The target is a bacterial BrnT family toxin.

Target sequence: MEFEWDEPRNELNIQKHGVSFLSAARVFDGPVFTVIENRKDYGEIRYISIGKVEVTELYVVYAVRNRRLRIISARRANRNERRKYREIFP

Starting minibinder sequence: EKKQKYLVFALPGGKPFKFKYNEVKKKAKSKEELYKLAKNKYPDLSEEEAEYFAEKLLRLIKVFEGEEVDYVFIFGGPESLESIRKLVQ

Predicted structure:
Amino acid sequence: MEFEWDEPRNELNIQKHGVSFLSAARVFDGPVFTVIENRKDYGEIRYISIGKVEVTELYVVYAVRNRRLRIISARRANRNERRKYREIFP
Amino acid sequence: EKKQKYLVFALPGGKPFKFKYNEVKKKAKSKEELYKLAKNKYPDLSEEEAEYFAEKLLRLIKVFEGEEVDYVFIFGGPESLESIRKLVQ
């Protein structure tokens, strides 16, 4: 599966959250749950997936374009998000 | 309240399976009730698939109780996202 992103945005995400988009892409190698980000977007649907890389749950925001996942932001899941993930995928 | 939430399974290489949240919640007294709901809606499900859906449905209604989301998706890979995208258009 193909991923893409804006490299300056990836650099800012690493600076702000300590998570690279390359690392975030790895959540899709395992089980995820996904919701649609509500509210206005800029002409495309945004998705939020909670997944796991090694021992860390990540919160990944992305759009789907031409069978590619465009990663927009990523961070570590908070306590409530981790609780949900662990309940769905014990 | 008027908005219907959906719980969607997107199995690899398969069509998505869509369940109405409120309908699932009404039947979530037991895993057996949810098994029957899944088999009634999708009679071609294997016993293994129907049991998987029943288990996950029970967990999902608990996790998302009171939350304002239109769709919750369970899937194992990016190819399932394209199917889900078409479903929510």

All structures and binding changes described here come from computational prediction, and none has been measured.

The first variant is Leu11Ile/Phe73Ile/Phe75His/Pro78Val. In the binder's third strand, Phe73 and Phe75 pair through their backbones with target Thr34 and Val32, and Phe73 also lies against Ile36. Loop residue Pro78 touches target Met1, while Leu11 has no stable contact. Applied to this binder, the edits are predicted to be beneficial for binding, and the variant becomes the parent sequence. The strand pairing survives, although Ile73 gives up the side-chain packing. His75 adds a hydrogen bond to target Thr34 and contact with Phe28, and Val78 reaches Phe3 and Phe28 as well as Met1. A ring that can both pack and hydrogen bond, with a hydrophobic residue nearby, plausibly suits this patch, but no edit is tested alone.

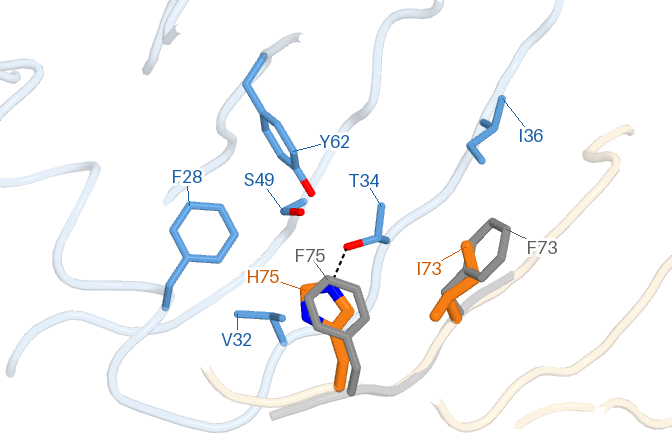
Phe75His and Phe73Ile near target Phe28, Val32, Thr34 and Ile36, with old side chains in gray, new ones in orange and target residues in blue. These views use one predicted model apiece and draw its polar contacts as dashes; some don't hold up in repeat predictions, and the text doesn't count them.

Glu67Leu/Tyr71Phe/Leu81Ile replaces a loop glutamate that forms a salt bridge with target Lys84, a strand tyrosine resting on target Ile36, and a helix 4 leucine against target Tyr62 and Leu69. In this variant, predicted recognition of the target is far poorer than in the parent sequence. Phe71 and Ile81 keep those partners, but Leu67 only grazes Lys84, and binder Phe64 loses its hydrophobic contacts. Losing the charge pair and the nearby packing probably contributes.

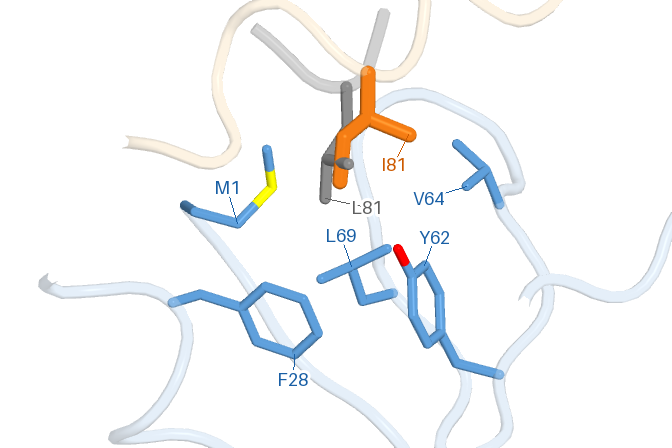
Leu81Ile beside target Met1, Phe28, Tyr62, Val64 and Leu69.

Lys56Trp changes a helix 3 residue that hydrogen bonds to the backbone of target Ile88. The binder's modelled hold on the target is much weaker. Trp56 finds no lasting contact, and binder Arg59 and Lys62 lose their salt bridges to target Glu87. A slender, flexible hydrogen bond donor seems to suit the end of this target helix better than a bulky ring.

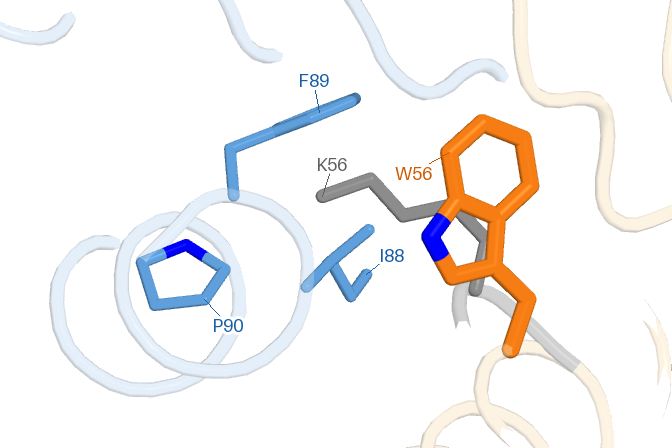
Lys56Trp near target Ile88, Phe89 and Pro90.

In Glu55Arg/Leu60Gln/Val69Glu, helix 3 residue Leu60 starts out against target Ile88 and loop residue Val69 against target Val35, while Glu55 has no regular partner. Against the parent sequence, predicted binding is much weaker. Gln60 hydrogen bonds to the backbone of target Glu87 and Ile88, but binder Arg59 loses its contacts with both. Glu69 still touches Val35, and Arg55 remains unengaged. The polar glutamine may displace Arg59 while making a poorer hydrophobic partner for Ile88.

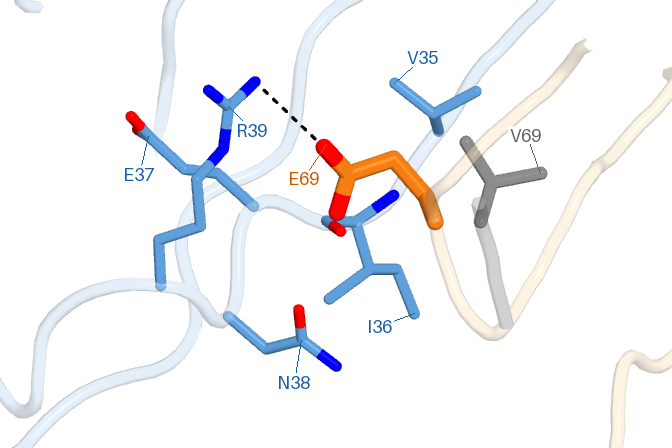
Val69Glu beside target Val35, Ile36, Glu37, Asn38 and Arg39.

Phe64Leu shrinks a helix 3 side chain that sits against target Phe33, Val35 and Ile88. It is worth a look because it impairs predicted binding. Leu64 only brushes Phe33, and new contacts with that residue from binder Leu60 and Val72 do not compensate. The phenyl ring is probably needed to span this hydrophobic patch.

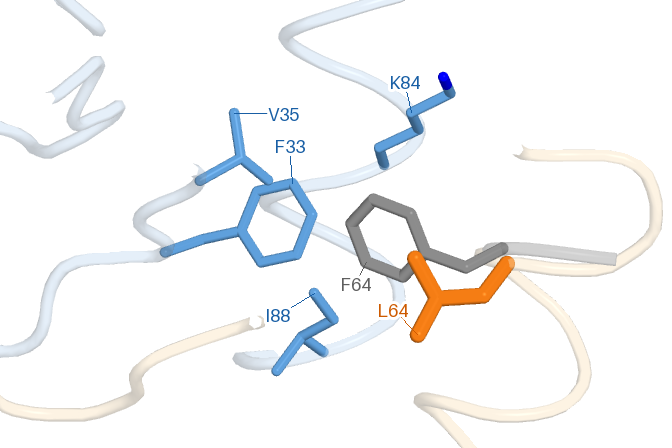
Phe64Leu among target Phe33, Val35, Lys84 and Ile88.

Leu60Phe enlarges the binder's helix 3 leucine that rests on target Ile88. The edit is predicted to be strongly detrimental to binding. Phe60 still touches Ile88, while binder Ile74 loses contact with target Phe33. The contacts explain little of so large a drop, though the ring may crowd a space that fits leucine.

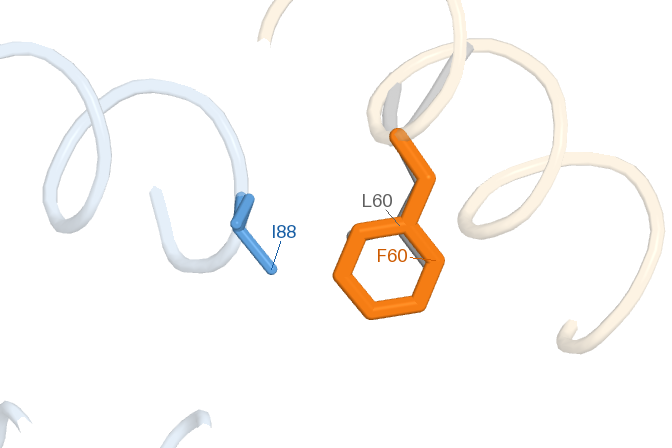
Leu60Phe next to target Ile88.

Leu81Phe makes the same substitution in helix 4, where the leucine lies against target Tyr62 and Leu69. Modelled recognition of the target is about equal to that of the parent sequence, which stays in place. Phe81 keeps both partners and adds target Phe28. This site appears to have room for a ring without rewarding it.

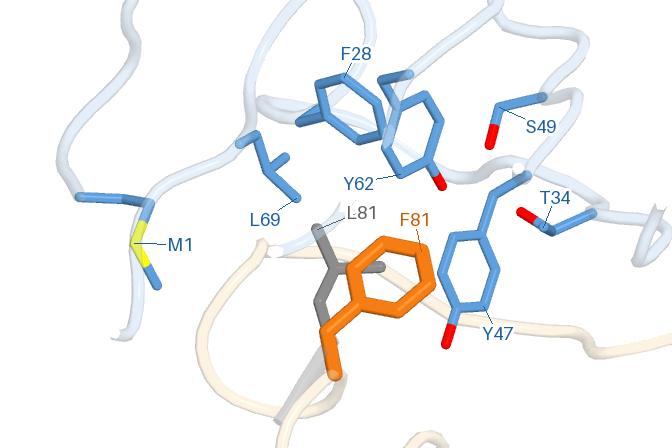
Leu81Phe near target Phe28, Tyr62, Leu69 and their neighbours.

Leu60Glu/Tyr71His/Val72Gly/Arg85Glu alters binder residues that contact target Ile88 (Leu60), Ile36 (Tyr71) and Val64 (Arg85), along with Val72, which skims Thr34 and Val35. The binder's predicted hold is far weaker. The complex cannot be modelled with confidence, so the new contacts are unknown. A charge beside Ile88 and a flexible glycine in the pairing strand are both plausible liabilities.

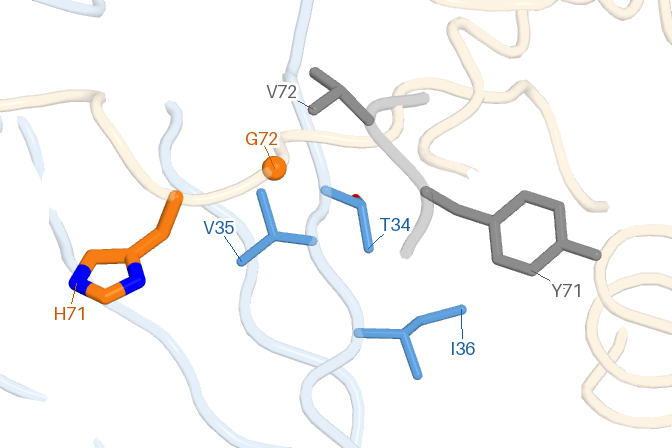
Tyr71His and Val72Gly, laid onto the parent sequence's pose, near target Thr34, Val35 and Ile36.

Lys56Phe/Ile74Trp/Leu81Tyr puts aromatic rings in place of the lysine bonded to target Ile88, a strand isoleucine against target Phe33 and Phe89, and the leucine against target Tyr62 and Leu69. Compared with the parent sequence, computed binding is much weaker. The binder shifts on the target. Tyr81 gains a hydrogen bond to Tyr62, but Phe56 touches Ile88 without the hydrogen bond, and Trp74 makes only glancing contacts. Position 56 again loses its donor, and tryptophan may be too large for position 74.

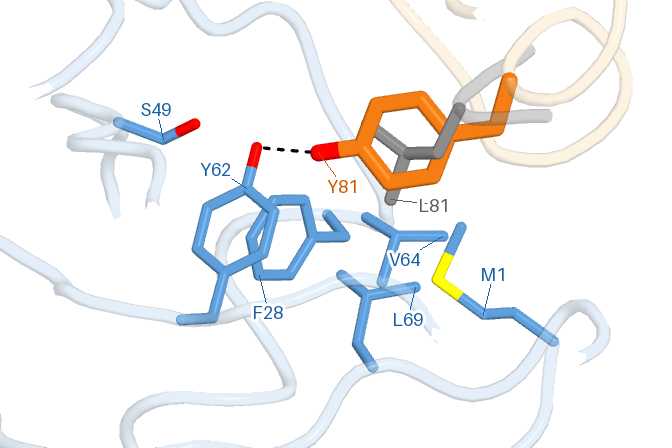
Leu81Tyr near target Tyr62, Val64, Leu69 and surrounding residues.

Lys62His replaces a helix 3 lysine that lies against target Glu87 and forms a salt bridge with it. The edit is worth a look because it hardly moves predicted binding, and it is not carried forward. His62 makes only marginal contact with Glu87. The salt bridge therefore seems dispensable, as charge pairs exposed to water often are.

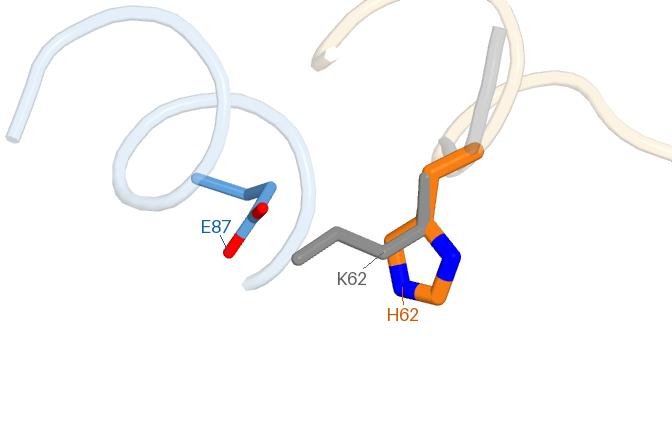
Lys62His beside target Glu87.

Gly76Arg adds a side chain in the loop after the binder's third strand, where glycine only grazes target Phe28 and Gly30. It is predicted to be beneficial for binding, and this variant becomes the parent sequence. Arg76 hydrogen bonds to the backbone of target Asp29 and lies over Gly30, while binder Val78 picks up target Leu69. A long polar side chain apparently takes advantage of accessible backbone in this target loop.

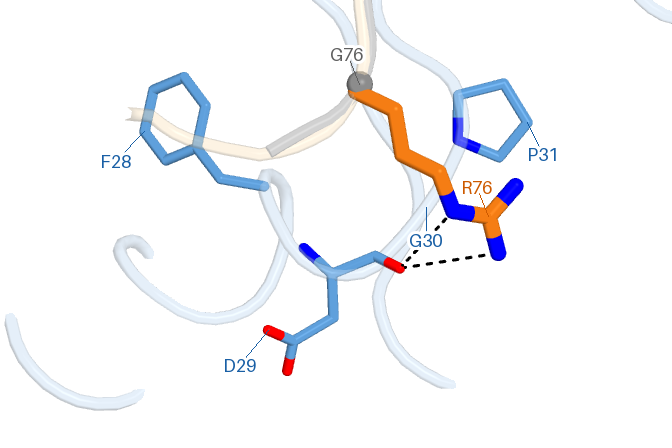
Gly76Arg beside target Phe28, Asp29, Gly30 and Pro31.

Glu67Arg/Glu68Arg/Tyr71Ile/Arg85His changes the binder glutamate paired with target Lys84, a neighbouring glutamate that brushes target Asn38, and the residues resting on target Ile36 and Val64. Predicted recognition is poorer than in the parent sequence. Ile71 adds contact with target Arg39, and His85 hydrogen bonds to target Tyr47 and the Val64 backbone. However, binder Arg67 puts a positive charge close to Lys84, and binder Phe64 leaves target Ile88. Repulsion in place of a salt bridge may outweigh the gains.

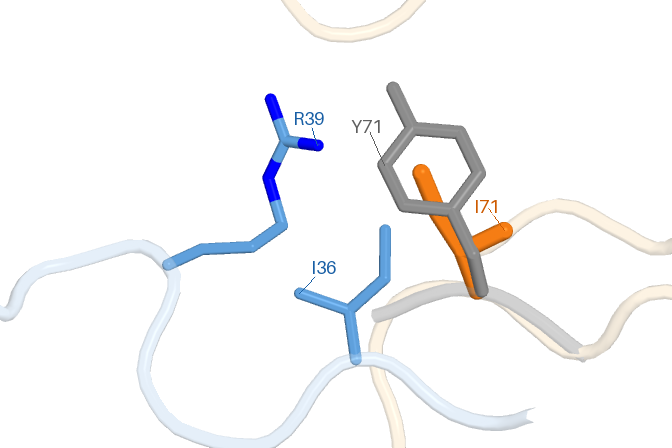
Tyr71Ile near target Ile36 and Arg39.

In Arg59Lys/Val69Gln/Arg76Gln, helix 3 residue Arg59 starts with a salt bridge to target Glu87, a hydrogen bond to its backbone, and packing against Ile88 and Pro90. Binder Val69 touches target Val35, and Arg76 bonds to the target's Asp29 backbone. The binder's modelled hold is stronger, making this the new parent sequence. Lys59 keeps the hydrogen bond and the Ile88 contact, and Gln69 still touches Val35. Gln76 keeps its hydrogen bond and spreads across Asp29, Gly30 and Pro31. Binder positions 59 and 62 both lose their salt bridges to Glu87, which suggests that backbone hydrogen bonding and fit matter more here than charge. The individual contributions are unresolved.

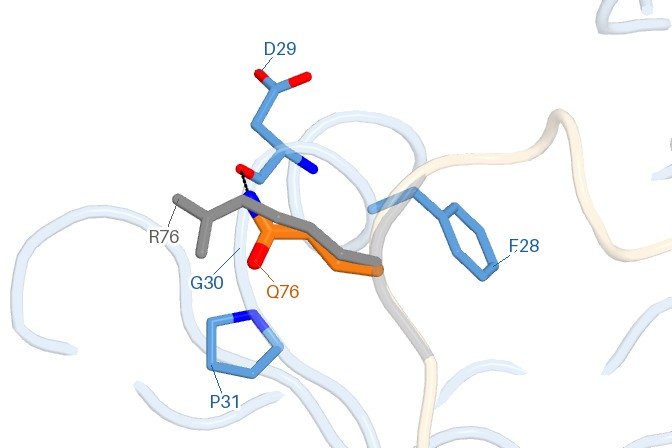
Arg76Gln beside target Phe28, Asp29, Gly30 and Pro31.

Val63Lys/Glu67Asp/Ile74Met edits a helix 3 valine nestled against target Lys84, Glu87 and Ile88, the glutamate paired with Lys84, and the isoleucine against target Phe33 and Phe89. Relative to the parent sequence, predicted binding is far weaker. Asp67 keeps the salt bridge, but Lys63 retains only Glu87, Met74 trades Phe33 for Ile88, and binder Lys59 comes off Ile88. Disrupted hydrophobic packing is the likelier cause.

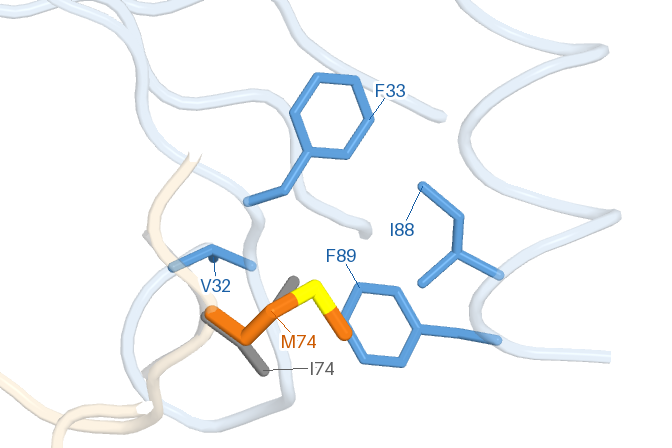
Ile74Met among target Val32, Phe33, Ile88 and Phe89.

Lys5Pro/Asn40Glu/Ile73Glu/Arg85Ala changes two binder residues with no stable target contact, plus Ile73, whose backbone pairs with target Thr34, and Arg85, which rests on target Val64. The variant is worth a look because it severely impairs predicted binding. No reliable binding arrangement emerges, so contacts cannot explain the loss. Glutamate favors strands less than isoleucine does, and the distant edits could also disturb the fold.

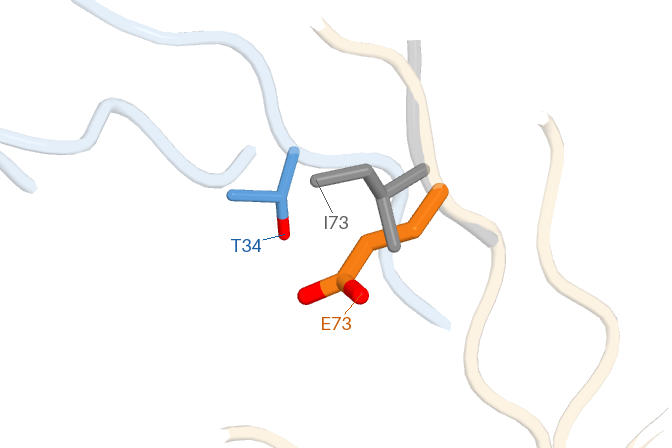
Ile73Glu next to target Thr34.

Val72Thr/His75Ile/Glu82Asp/Gln89Arg replaces the binder histidine that packs against target Phe28 and Val32 and hydrogen bonds to Thr34, along with three residues that touch the target only lightly. The edits are predicted to be strongly detrimental to binding. Ile75 preserves the strand pairing but loses Phe28 and the Thr34 hydrogen bond, and binder Gln76 lets go of target Asp29. Asp82 gains a salt bridge to target Arg67, evidently without making up the difference. This fits an important role for His75, though it does not isolate one.

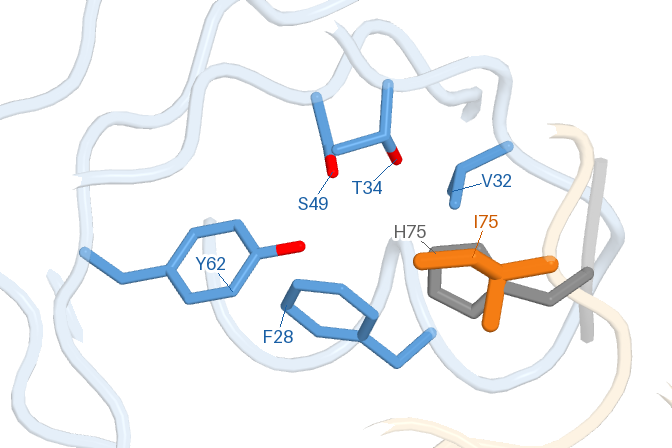
His75Ile near target Phe28, Val32, Thr34, Ser49 and Tyr62.

Lys56Arg/Leu81Ala/Gln89Thr alters the lysine bonded to target Ile88, the leucine now lying against target Met1, Tyr62, Val64 and Leu69, and the binder's terminal glutamine, which grazes target Ile45. Computed recognition is poorer than in the parent sequence. Arg56 preserves the hydrogen bond and Thr89 remains peripheral, but Ala81 reaches only Met1. Leaving that hydrophobic patch underfilled is the most likely cost.

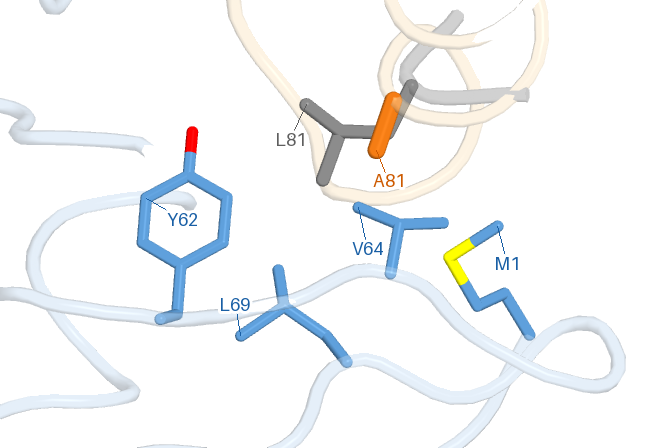
Leu81Ala near target Met1, Tyr62, Val64 and Leu69.

The best design overall carries Leu11Ile/Arg59Lys/Val69Gln/Phe73Ile/Phe75His/Gly76Gln/Pro78Val. It is predicted to bind far better than the starting design, with a confidently modelled interface.

Final sequence: EKKQKYLVFAIPGGKPFKFKYNEVKKKAKSKEELYKLAKNKYPDLSEEEAEYFAEKLLKLIKVFEGEEQDYVIIHQGVESLESIRKLVQ

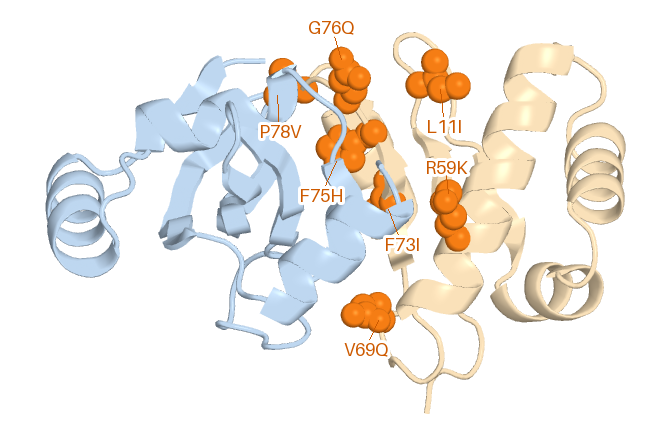
The final complex, with the target in pale blue, the binder in pale orange and side chains that differ from the start as orange spheres.

The predictions favor a binder that pairs a strand with target Val32 and Thr34 through positions 73 and 75, with hydrophobic packing on either side. On one side, binder Leu60, Val63, Phe64 and Ile74 cover target Ile88, Phe33 and Phe89. Size matters here, since both a ring at 60 and a leucine at 64 weaken predicted binding. On the other side, binder Val78 and a leucine or phenylalanine at 81 cover the patch around target Met1, Phe28, Tyr62 and Leu69.

Around these patches, the predictions favor hydrogen bond donors: lysines at binder positions 56 and 59 for the target's Ile88 and Glu87 backbone, histidine at 75 for Thr34, and glutamine or arginine at 76 for the Asp29 backbone. An acidic residue at 67 suits target Lys84, whereas salt bridges to Glu87 appear optional.

The clearest thing to avoid, besides resizing 60 or 64, is a bulky ring at 56. Variants with several edits also argue, less directly, against polar residues at 60 or 63, a positive charge at 67, glycine or glutamate in the pairing strand, replacing Ile74, and shrinking 81 to alanine.